Trials on a designed binder for a YgjP-like metallopeptidase domain-containing protein

The target is the YgjP-like metallopeptidase domain-containing protein from Parcubacteria group.

Target sequence: MGEKITYTYKKSKRAKRVRLAVFGDGSVMVTSPFGVEFSIIEKFIADKKQWISDKITFFKHTDRKAFRIFSRKDYLENKDRALTLVTDRVRFYNQTLGYSFNKIFIKNQKTRWGSCSSKKNLSLNYKIVFLSQKHQDYIIVHEMCHLKEFNHSKKFWALVEETLPDYLETKKELRNYELFYK
Starting binder, a 72-residue minibinder: MEIELPLRDDDGNLVLLLLDFPDDSTEEDISEILDFVAEVLRSRGVRLSPERMSRILERVARAVLEAIRRRR

The predicted pose of the binder on its target:
């Protein structure tokens, strides 16, 4: 027995297709062109049920601070605390992993959470401080595993999984944050 | 093609749109998407000045165009 999605429905004169939005409060809005049969709208909702449910869940469990608009001032104010956080978590995981690395840098980037250079420098986006420790740890461990496996090979993901067995769920959740940080 | 488009209003309320559009979208297709975005923002009684609405719609149009360019 599947759960029924509650939504507000509206016809739109200029619409060319059925469209939907999920709001931060968990409500759902669906629009359609005039003349679209209700059964077609219900099938569209059914086909998107997983997407809708994932987004409702994401909004319910996410700290609103993660959605703020970031400026250079935010970077300057948070870069030192980000460095402390990343350094502490790298040391924590390295007690077991024992990987050799050069230096940790904190960056202000729009398109990525981190990187690992060929010189073994670990670079992490300062915005990581606004995520939960679960998501912070995934990003940090991901970059640490690049110290051993440069490419995203099966070997690379095996290293990540050894340290973070549930990383796939965390990785999926992180994609929702990425939508709002761009 | 299909993209997820985040928006926020001046009060910080969040909305996430699921946009489906052809890879070869025309200006009319983009205009239809912008009408949908404006409708979503108005449906919540959000107080947006015409200037702020224009800026949001401009950014949405750029995001759609960028997605189309990356597909090609």
């Amino acid at each position: 027995m599947g759960e029924k999605i509650t939504y507000t429905y509206k016809k739109s004169k200029r619409a060319k297709r059925v469209r939907l939005a999920v709001f931060g409060d968990g409500s759902v809005m669906v629009t359609s062109p005039f003349g679209v049969e209700f059964s077609i709208i219900e099938k569209f909702i059914a086909d998107k049920k997983q997407w809708i449910s994932d987004k409702i869940t994401f909004f319910k469990h996410t700290d609103r601070k993660a959605f703020r608009i970031f400026s250079r001032k935010d970077y300057l104010e948070n870069k030192d605390r980000a460095l402390t956080l990343v350094t502490d978590r790298v040391r924590f995981y390295n007690q077991t992993l024992g990987y050799s690395f050069n230096k940790i840098f904190i960056k202000n980037q729009k398109t990525r959470w981190g990187s690992c250079s060929s010189k073994k420098n670990l670079s992490l986006n300062y915005k990581i401080v606004f995520l939960s420790q679960k998501h912070q740890d995934y990003i940090i461990v991901h970059e640490m595993c690049h110290l051993k496996e440069f490419n995203h090979s099966k070997k690379f993901w095996a290293l990540v999984e050894e340290t973070l067995p549930d990383y796939l769920e965390t990785k999926k959740e992180l994609r929702n944050y990425e939508l709002f940080y761009k | 093609m299909e993209i997820e488009l985040p928006l926020r209003d001046d009060d910080g309320n969040l909305v996430l749109l699921l946009l489906d559009f052809p890879d070869d979208s025309t200006e009319e297709d983009i205009s239809e998407i912008l009408d949908f975005v404006a409708e979503v923002l108005r449906s919540r009684g959000v107080r947006l000045s015409p200037e702020r609405m224009s800026r949001i719609l401009e950014r949405v149009a750029r995001a759609v165009l960028e997605a189309i360019r990356r597909r090609r």

Every effect on binding described here comes from a structure prediction model, as do the structures themselves; none was measured in a laboratory.

Trial 1 made the swap D29→N/F36→L in the binder's first helix. Predicted affinity for the target after D29→N/F36→L: greatly reduced. D29 had formed a salt bridge with the target's K16, and N29 kept no steady contact. F36 had covered the target's R19, L20 and T31; L36 still touched R19 and T31 but exchanged L20 for A15. Asparagine has no charge to offer a lysine, and leucine is smaller than phenylalanine, so either change may have contributed. The starting design remained the running best.

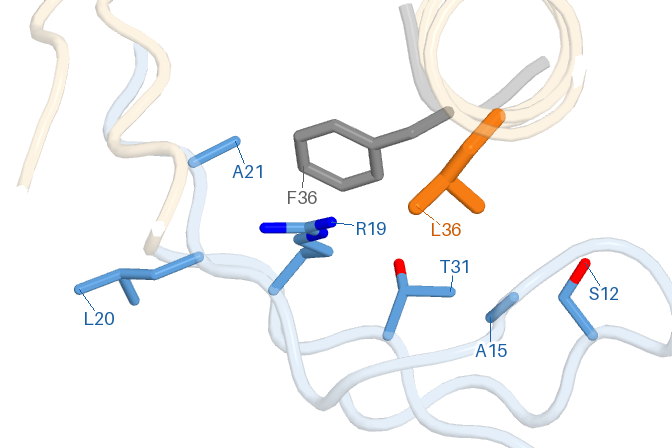
Close-up of F36→L, with the old side chain in gray, the new one in orange and target residues S12, A15, R19, L20, A21 and T31 in blue. In every panel, a dashed line is a polar contact in that particular model; a bond that most other predictions lack is treated as absent in the text.

Trial 2 tested L19→M/E39→D, one swap on the binder's second strand and one on its first helix. The short version for L19→M/E39→D: likely worse binding, by prediction. M19 gained a contact with the target's A21, where L19 had made only slight contact with R19. E39 had paired with the target's K10; D39, with the same charge on a shorter side chain, lost that salt bridge. The pose also moved, and binder residues L14 and L16 lost their backbone pairing with the target's G24 and V22. The shorter acid probably reached K10 less well, though the shift clouds the reading. The starting design stayed in place.

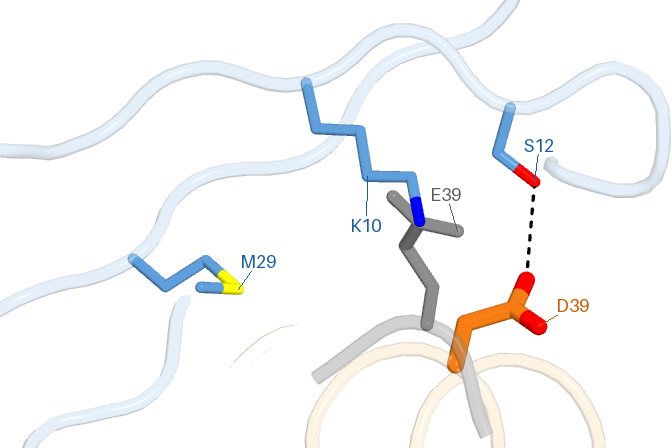
Close-up of E39→D, with target residues K10, S12 and M29.

Trial 3 again shortened the acid at position 39, this time alongside another first-helix swap: I33→L/E39→D. Judged against the running best, I33→L/E39→D was predicted to confer diminished binding to the target. L33 settled more firmly against the target's R19 than I33 had, but D39 again lost the salt bridge with K10 and was left with a slight contact at S12. Elsewhere, binder L18 lost its backbone pairing with the target's L20. As before, the shorter reach of aspartate is a plausible part of the cause. The starting design was kept.

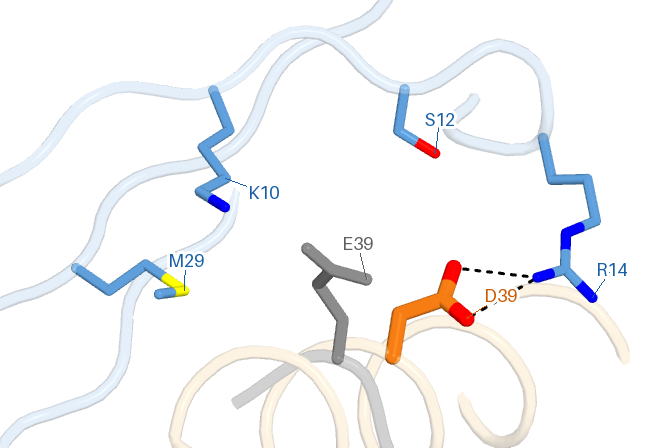
Close-up of E39→D, with target residues K10, S12, R14 and M29.

Trial 4 examined F36→M/E39→F, two positions one turn apart on the first helix. Binding to the target was predicted to be diminished by it. M36 still touched the target's R19 and T31, and added S12 and A15 while giving up L20. F39 lay against K10, S12 and T31, but could no longer form the salt bridge with K10. More contacts did not mean a better design here; the lost charge at 39 may be one reason. The starting design carried on.

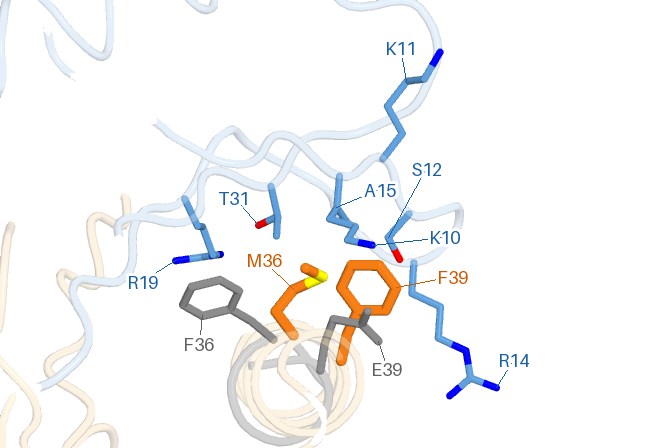
Close-up of F36→M and E39→F, with target residues K10, K11, S12, R14, A15, R19 and T31.

Trial 5 combined swaps on both binder strands and the first helix: P6→F/L16→K/I33→V. Following it, binding to the target was predicted to be reduced. L16 had been buried among the target's W51, K55, F59 and L179, with backbone pairing to V22. K16 paired with G24 instead and rested on F67. F6 kept F180 but lost L179, while V33 touched R19 as lightly as I33 had. The whole pose shifted. A charged lysine is probably a poor substitute for leucine in a largely greasy site, but the three swaps cannot be separated. The starting design remained the one to beat.

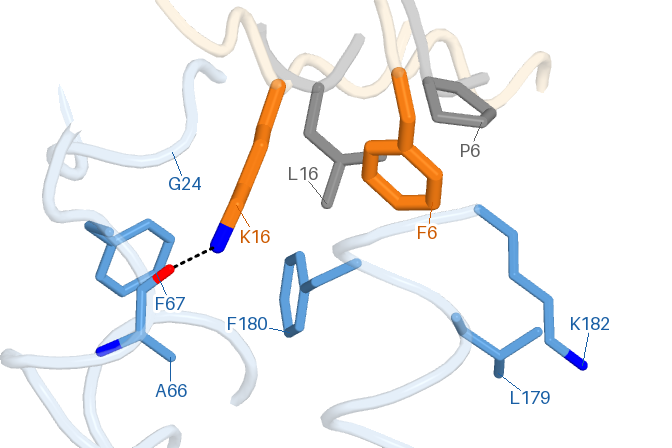
Close-up of P6→F and L16→K, the old binder laid onto the new pose, with target residues G24, A66, F67, L179, F180 and K182.

Trial 6 paired L14→G, on the second strand, with P22→Y, in the loop that follows it. Predicted affinity for the target after L14→G/P22→Y: about unchanged. L14 had lain against the target's F59, F67 and F180. G14 gave up all of that but kept the backbone pairing with G24. Y22 gained a fuller contact with R17, which P22 had only grazed. The new tyrosine contact may have offset the lost leucine, or the leucine may have mattered little; this trial cannot say which. With no gain predicted, the pair was not carried forward.

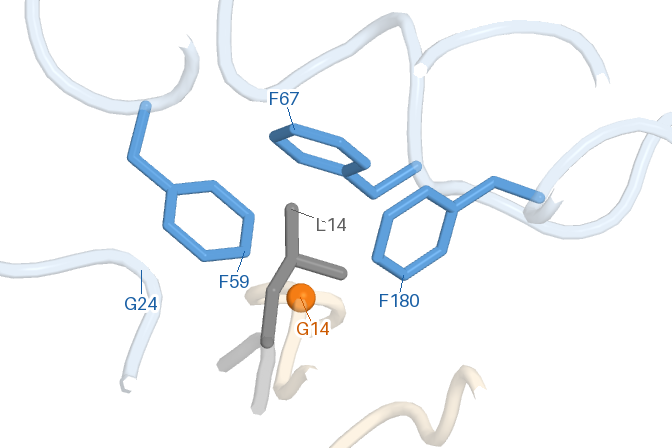
Close-up of L14→G, with target residues G24, F59, F67 and F180.

Trial 7 put a large side chain at 14 and removed the one at 16: L14→F/L16→G. The short version for L14→F/L16→G: likely worse binding, as modelled. F14 touched the target's G24, R64 and F67 but no longer paired with G24 through its backbone. G16 took over that pairing and lost every side-chain contact that L16 had made with W51, K55, F59 and L179. The pose shifted as well. Glycine has no side chain to fill a greasy site, which probably hurt, though F14 may share the blame. The starting design was retained.

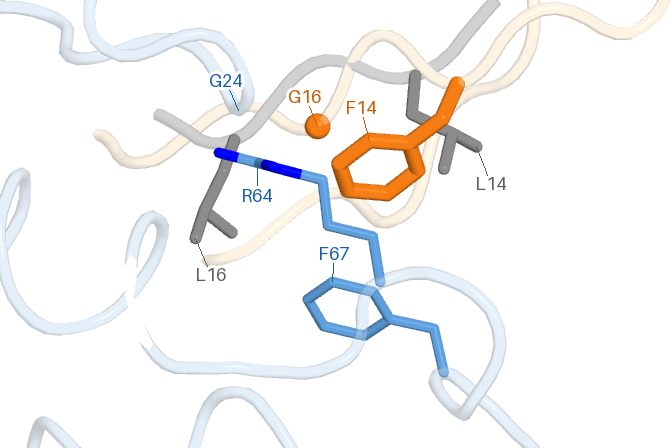
Close-up of L14→F and L16→G, the old binder laid onto the new pose, with target residues G24, R64 and F67.

Trial 8 tried L14→M/E32→W, the second swap lying on the first helix. Judged against the running best, L14→M/E32→W was predicted to confer strongly diminished binding to the target. M14 held all the contacts of L14: the pairing with G24 and the packing on F59, F67 and F180. E32 had made a salt bridge with the target's R19 and a hydrogen bond to the backbone of K16; W32 kept only packing on K16. Losing a negative charge beside basic residues is the likelier cause, but the trial does not isolate it. The starting design stood.

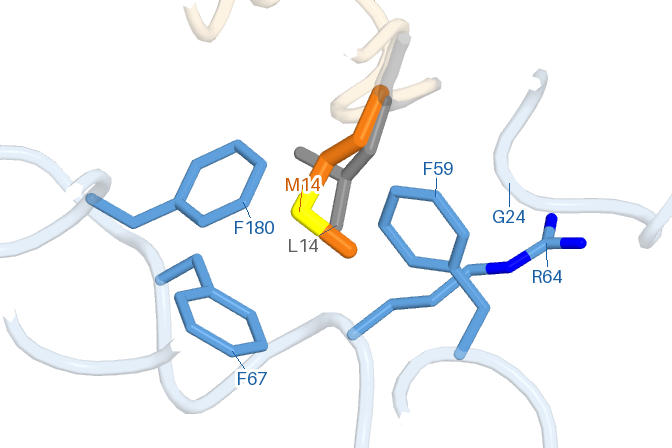
Close-up of L14→M, with target residues G24, F59, R64, F67 and F180.

Trial 9 examined E2→L/E4→D/L14→Q, two swaps on the first strand and one on the second. Binding to the target was predicted to be diminished by it. L2 gave up the salt bridge with the target's K48 for contact with W51 and L179. D4 lost E4's salt bridge with K55 and its contacts with W51, resting on L179 and F180 instead. Q14 bonded to the backbone of R64 and F67 but left F59 and F180. The pose shifted too. Two lost salt bridges to lysines probably cost something, though no single swap can be held responsible. The running best was unchanged.

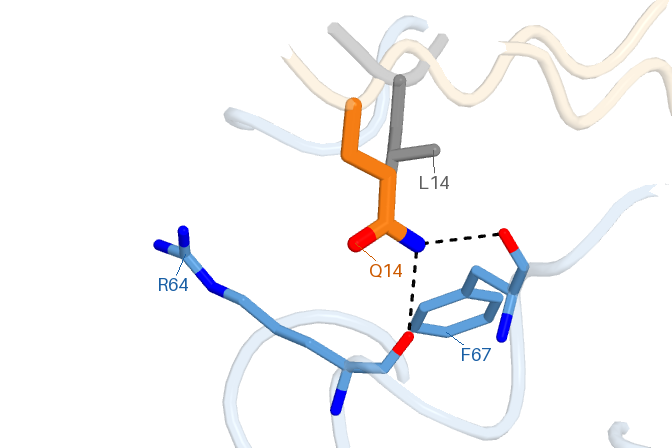
Close-up of L14→Q, the old binder laid onto the new pose, with target residues R64 and F67.

Trial 10 placed G12→Y on the second strand and F36→Q/R44→F on the first helix. Following G12→Y/F36→Q/R44→F, binding to the target was predicted to be greatly reduced. In the starting design G12 had only grazed the target's R64, F36 had covered R19, L20 and T31, and R44 had made a salt bridge with D25, a hydrogen bond to S27 and contact with F23. For the variant, the prediction gave no placement firm enough to read contacts from. Phenylalanine cannot replace arginine's charge opposite D25, which may have contributed. The starting design was kept.

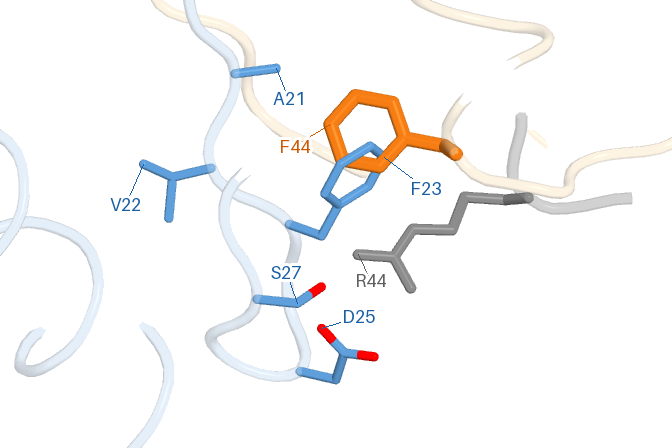
Close-up of R44→F, the variant laid onto the earlier design's pose, with target residues A21, V22, F23, D25 and S27.

Trial 11 changed three strand positions: P6→R/L14→P/L18→T. Predicted affinity for the target after P6→R/L14→P/L18→T: reduced. R6 gained a hydrogen bond to the backbone of the target's A66 and backbone pairing with F180, but lost L179. P14 had no steady contact in this shifted pose. L18 had paired with the target's L20 and packed on L20, K48 and W51; T18 paired with V22 and touched W51 and K55. Threonine is smaller and more polar than leucine, a possible weakness at 18, but the shift involved all three positions. The starting design remained.

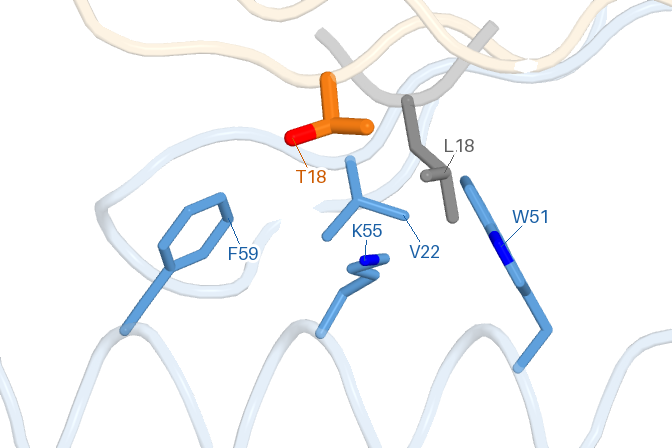
Close-up of L18→T, the old binder laid onto the new pose, with target residues V22, W51, K55 and F59.

Trial 12 joined R8→S on the first strand with D20→L at the end of the second. The short version for R8→S/D20→L: likely worse binding, again by prediction. R8 had bonded to the backbone of the target's F67 and F180 and packed on F67 and I69; S8 barely brushed that region. D20 had formed a salt bridge with R17. The binder's new L20 lay instead against the target's L20, F44, K48 and I52, and the pose shifted. Serine is probably too small to replace what arginine did at 8, while the leucine gave up a useful charge. The starting design carried on.

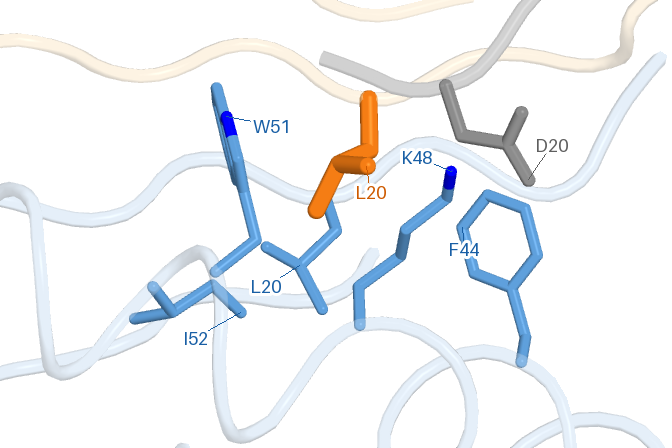
Close-up of D20→L, the old binder laid onto the new pose, with target residues L20, F44, K48, W51 and I52.

Trial 13 returned to the first helix with E32→Y/F36→E. Judged against the running best, E32→Y/F36→E was predicted to confer strongly diminished binding to the target. Y32 kept contact with the target's K16 but lost the salt bridge with R19. E36 formed its own salt bridge with R19 and a hydrogen bond to the backbone of K16, yet gave up F36's packing on L20 and T31. In effect the acid moved along the helix, and the lost aromatic cover is a likely cost. The starting design was retained.

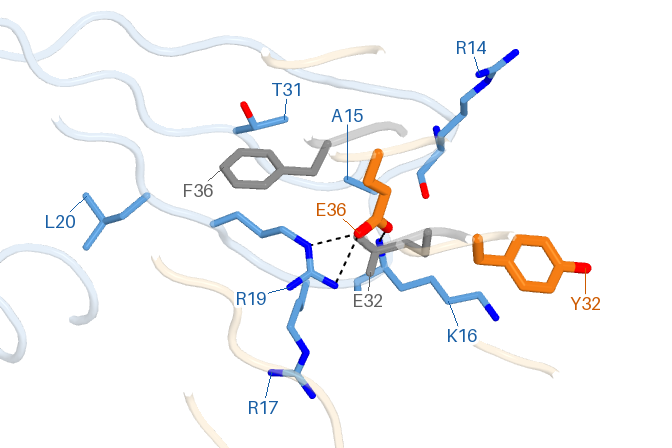
Close-up of E32→Y and F36→E, with target residues R14, A15, K16, R17, R19, L20 and T31.

Trial 14 examined L14→Q/D20→S, both on the second strand. Binding to the target was predicted to be strongly diminished by it. Q14 bonded to the backbone of the target's F67 and packed there, but left F59 and F180 and lost the pairing with G24. S20 lost the salt bridge with R17 and paired with L20 through its backbone. The pose shifted, and R8 lost much of its hold on F67 and F180. Polar glutamine is probably a weak match for this aromatic patch, although S20 may also have contributed. The running best did not change.

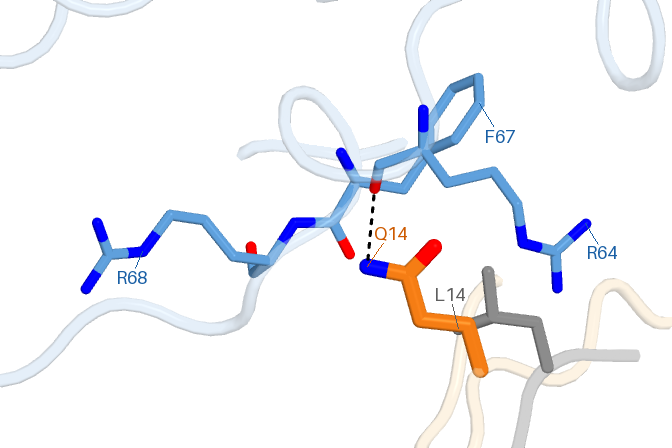
Close-up of L14→Q, the old binder laid onto the new pose, with target residues R64, F67 and R68.

Trial 15 combined P6→A on the first strand with R44→N on the first helix. Following P6→A/R44→N, binding to the target was predicted to be greatly reduced. A6 kept F180 but lost L179. N44 still touched the target's F23 but lost both the salt bridge with D25 and the hydrogen bond to S27. The pose shifted as well. Neutral asparagine cannot replace arginine's charge opposite D25, a likely part of the loss. The starting design was still the running best.

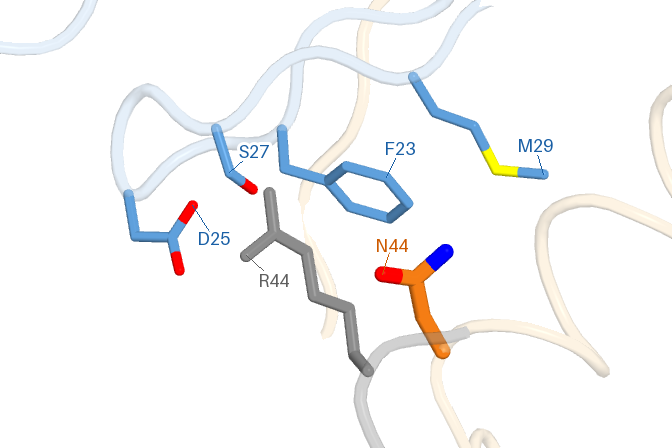
Close-up of R44→N, with target residues F23, D25, S27 and M29.

Trial 16 altered three second-strand positions: L14→P/L16→I/D20→S. Predicted affinity for the target after L14→P/L16→I/D20→S: improved. P14 kept the pairing with the target's G24 and the contacts with F59, F67 and F180. I16 kept its pairing with V22 and its place against W51, K55 and F59, trading L179 for F180. S20 lost the salt bridge with R17 but held its backbone bond to R19. Isoleucine and proline are both nonpolar, which suits this greasy surface, but the contacts changed too little to explain the gain or assign it to one swap. All three were carried forward, and this design became the running best.

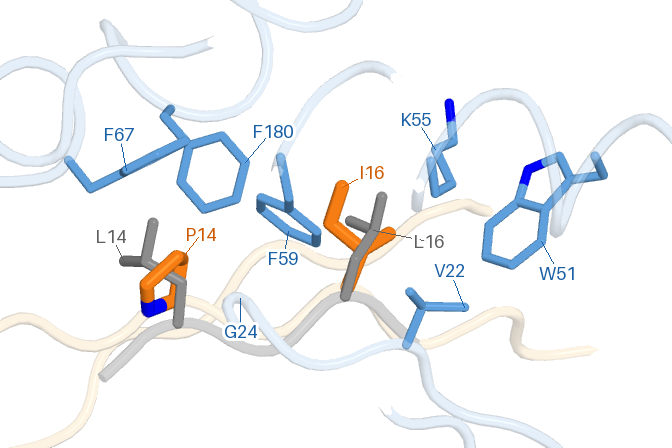
Close-up of L14→P and L16→I, with target residues V22, G24, W51, K55, F59, F67 and F180.

Trial 17 built on that design with P6→G/R8→V on the first strand. The short version for P6→G/R8→V: likely better binding, by prediction. P6 had packed on the target's L179 and F180; G6 gave that up and gained backbone pairing with L179. V8 lost R8's hydrogen bonds to the backbone of F67 and F180, but packed on F67, R68 and F180. I16 regained L179, and binder R59 gained a hydrogen bond to that residue's backbone. A small nonpolar valine probably suits the aromatic surface, though its share cannot be separated from that of G6. Both swaps were carried forward.

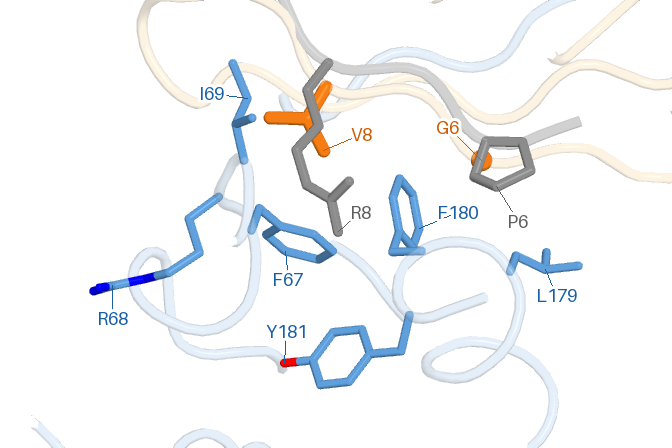
Close-up of P6→G and R8→V, with target residues F67, R68, I69, L179, F180 and Y181.

The design from trial 17 was the overall best, carrying P6→G/R8→V/L14→P/L16→I/D20→S, with a large predicted improvement over the start.

Final binder: MEIELGLVDDDGNPVILLLSFPDDSTEEDISEILDFVAEVLRSRGVRLSPERMSRILERVARAVLEAIRRRR

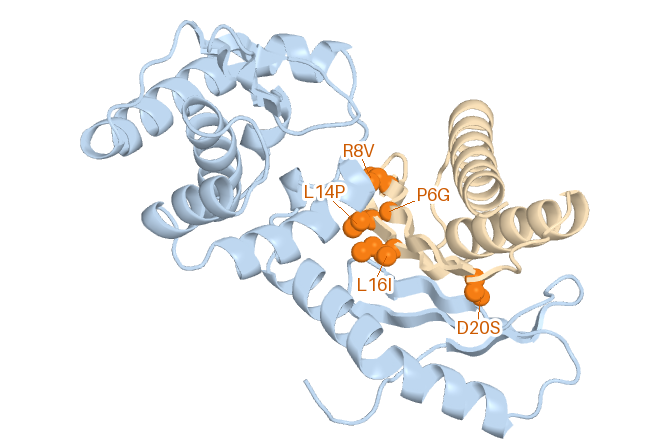
The whole final complex, target pale blue and binder pale orange, with the side chains that differ from the start as orange spheres.

The predictions favor a binder that meets this target in two ways. Its strands should pair with the target's backbone at L20, V22, G24 and L179 while covering the greasy patch of W51, F58, F59, F67, L179 and F180. Position 16 is central: leucine or isoleucine fits, while the variants with lysine or glycine there fared worse. Position 18 appears to favor leucine, on the evidence of one mixed trial. Position 14 is more forgiving, since glycine came out even in one pairing and proline did well in one setting and poorly in another; both glutamine variants lost ground. At 6 and 8, glycine with valine worked as a pair, while serine at 8 did not help in its one trial.

The first helix should bring acids to the target's basic residues: D29 to K16, E32 to K16 and R19, D35 to R14, and E39 to K10. Every variant that changed 29, 32 or 39 fared worse, including those with aspartate at 39, so length seems to matter as well as charge. D35 was never tested. The acid at 20 looks more dispensable, as the best design has serine there. On the first strand, E2 and E4 answer K48 and K55, though they were changed only together. F36 should stay a large aromatic over R19, L20 and T31, and R44 should keep its positive charge for D25. What to avoid, by these predictions, is neutralizing the helix's charged positions, placing polar or missing side chains at 16, and judging a swap by the number of contacts it adds.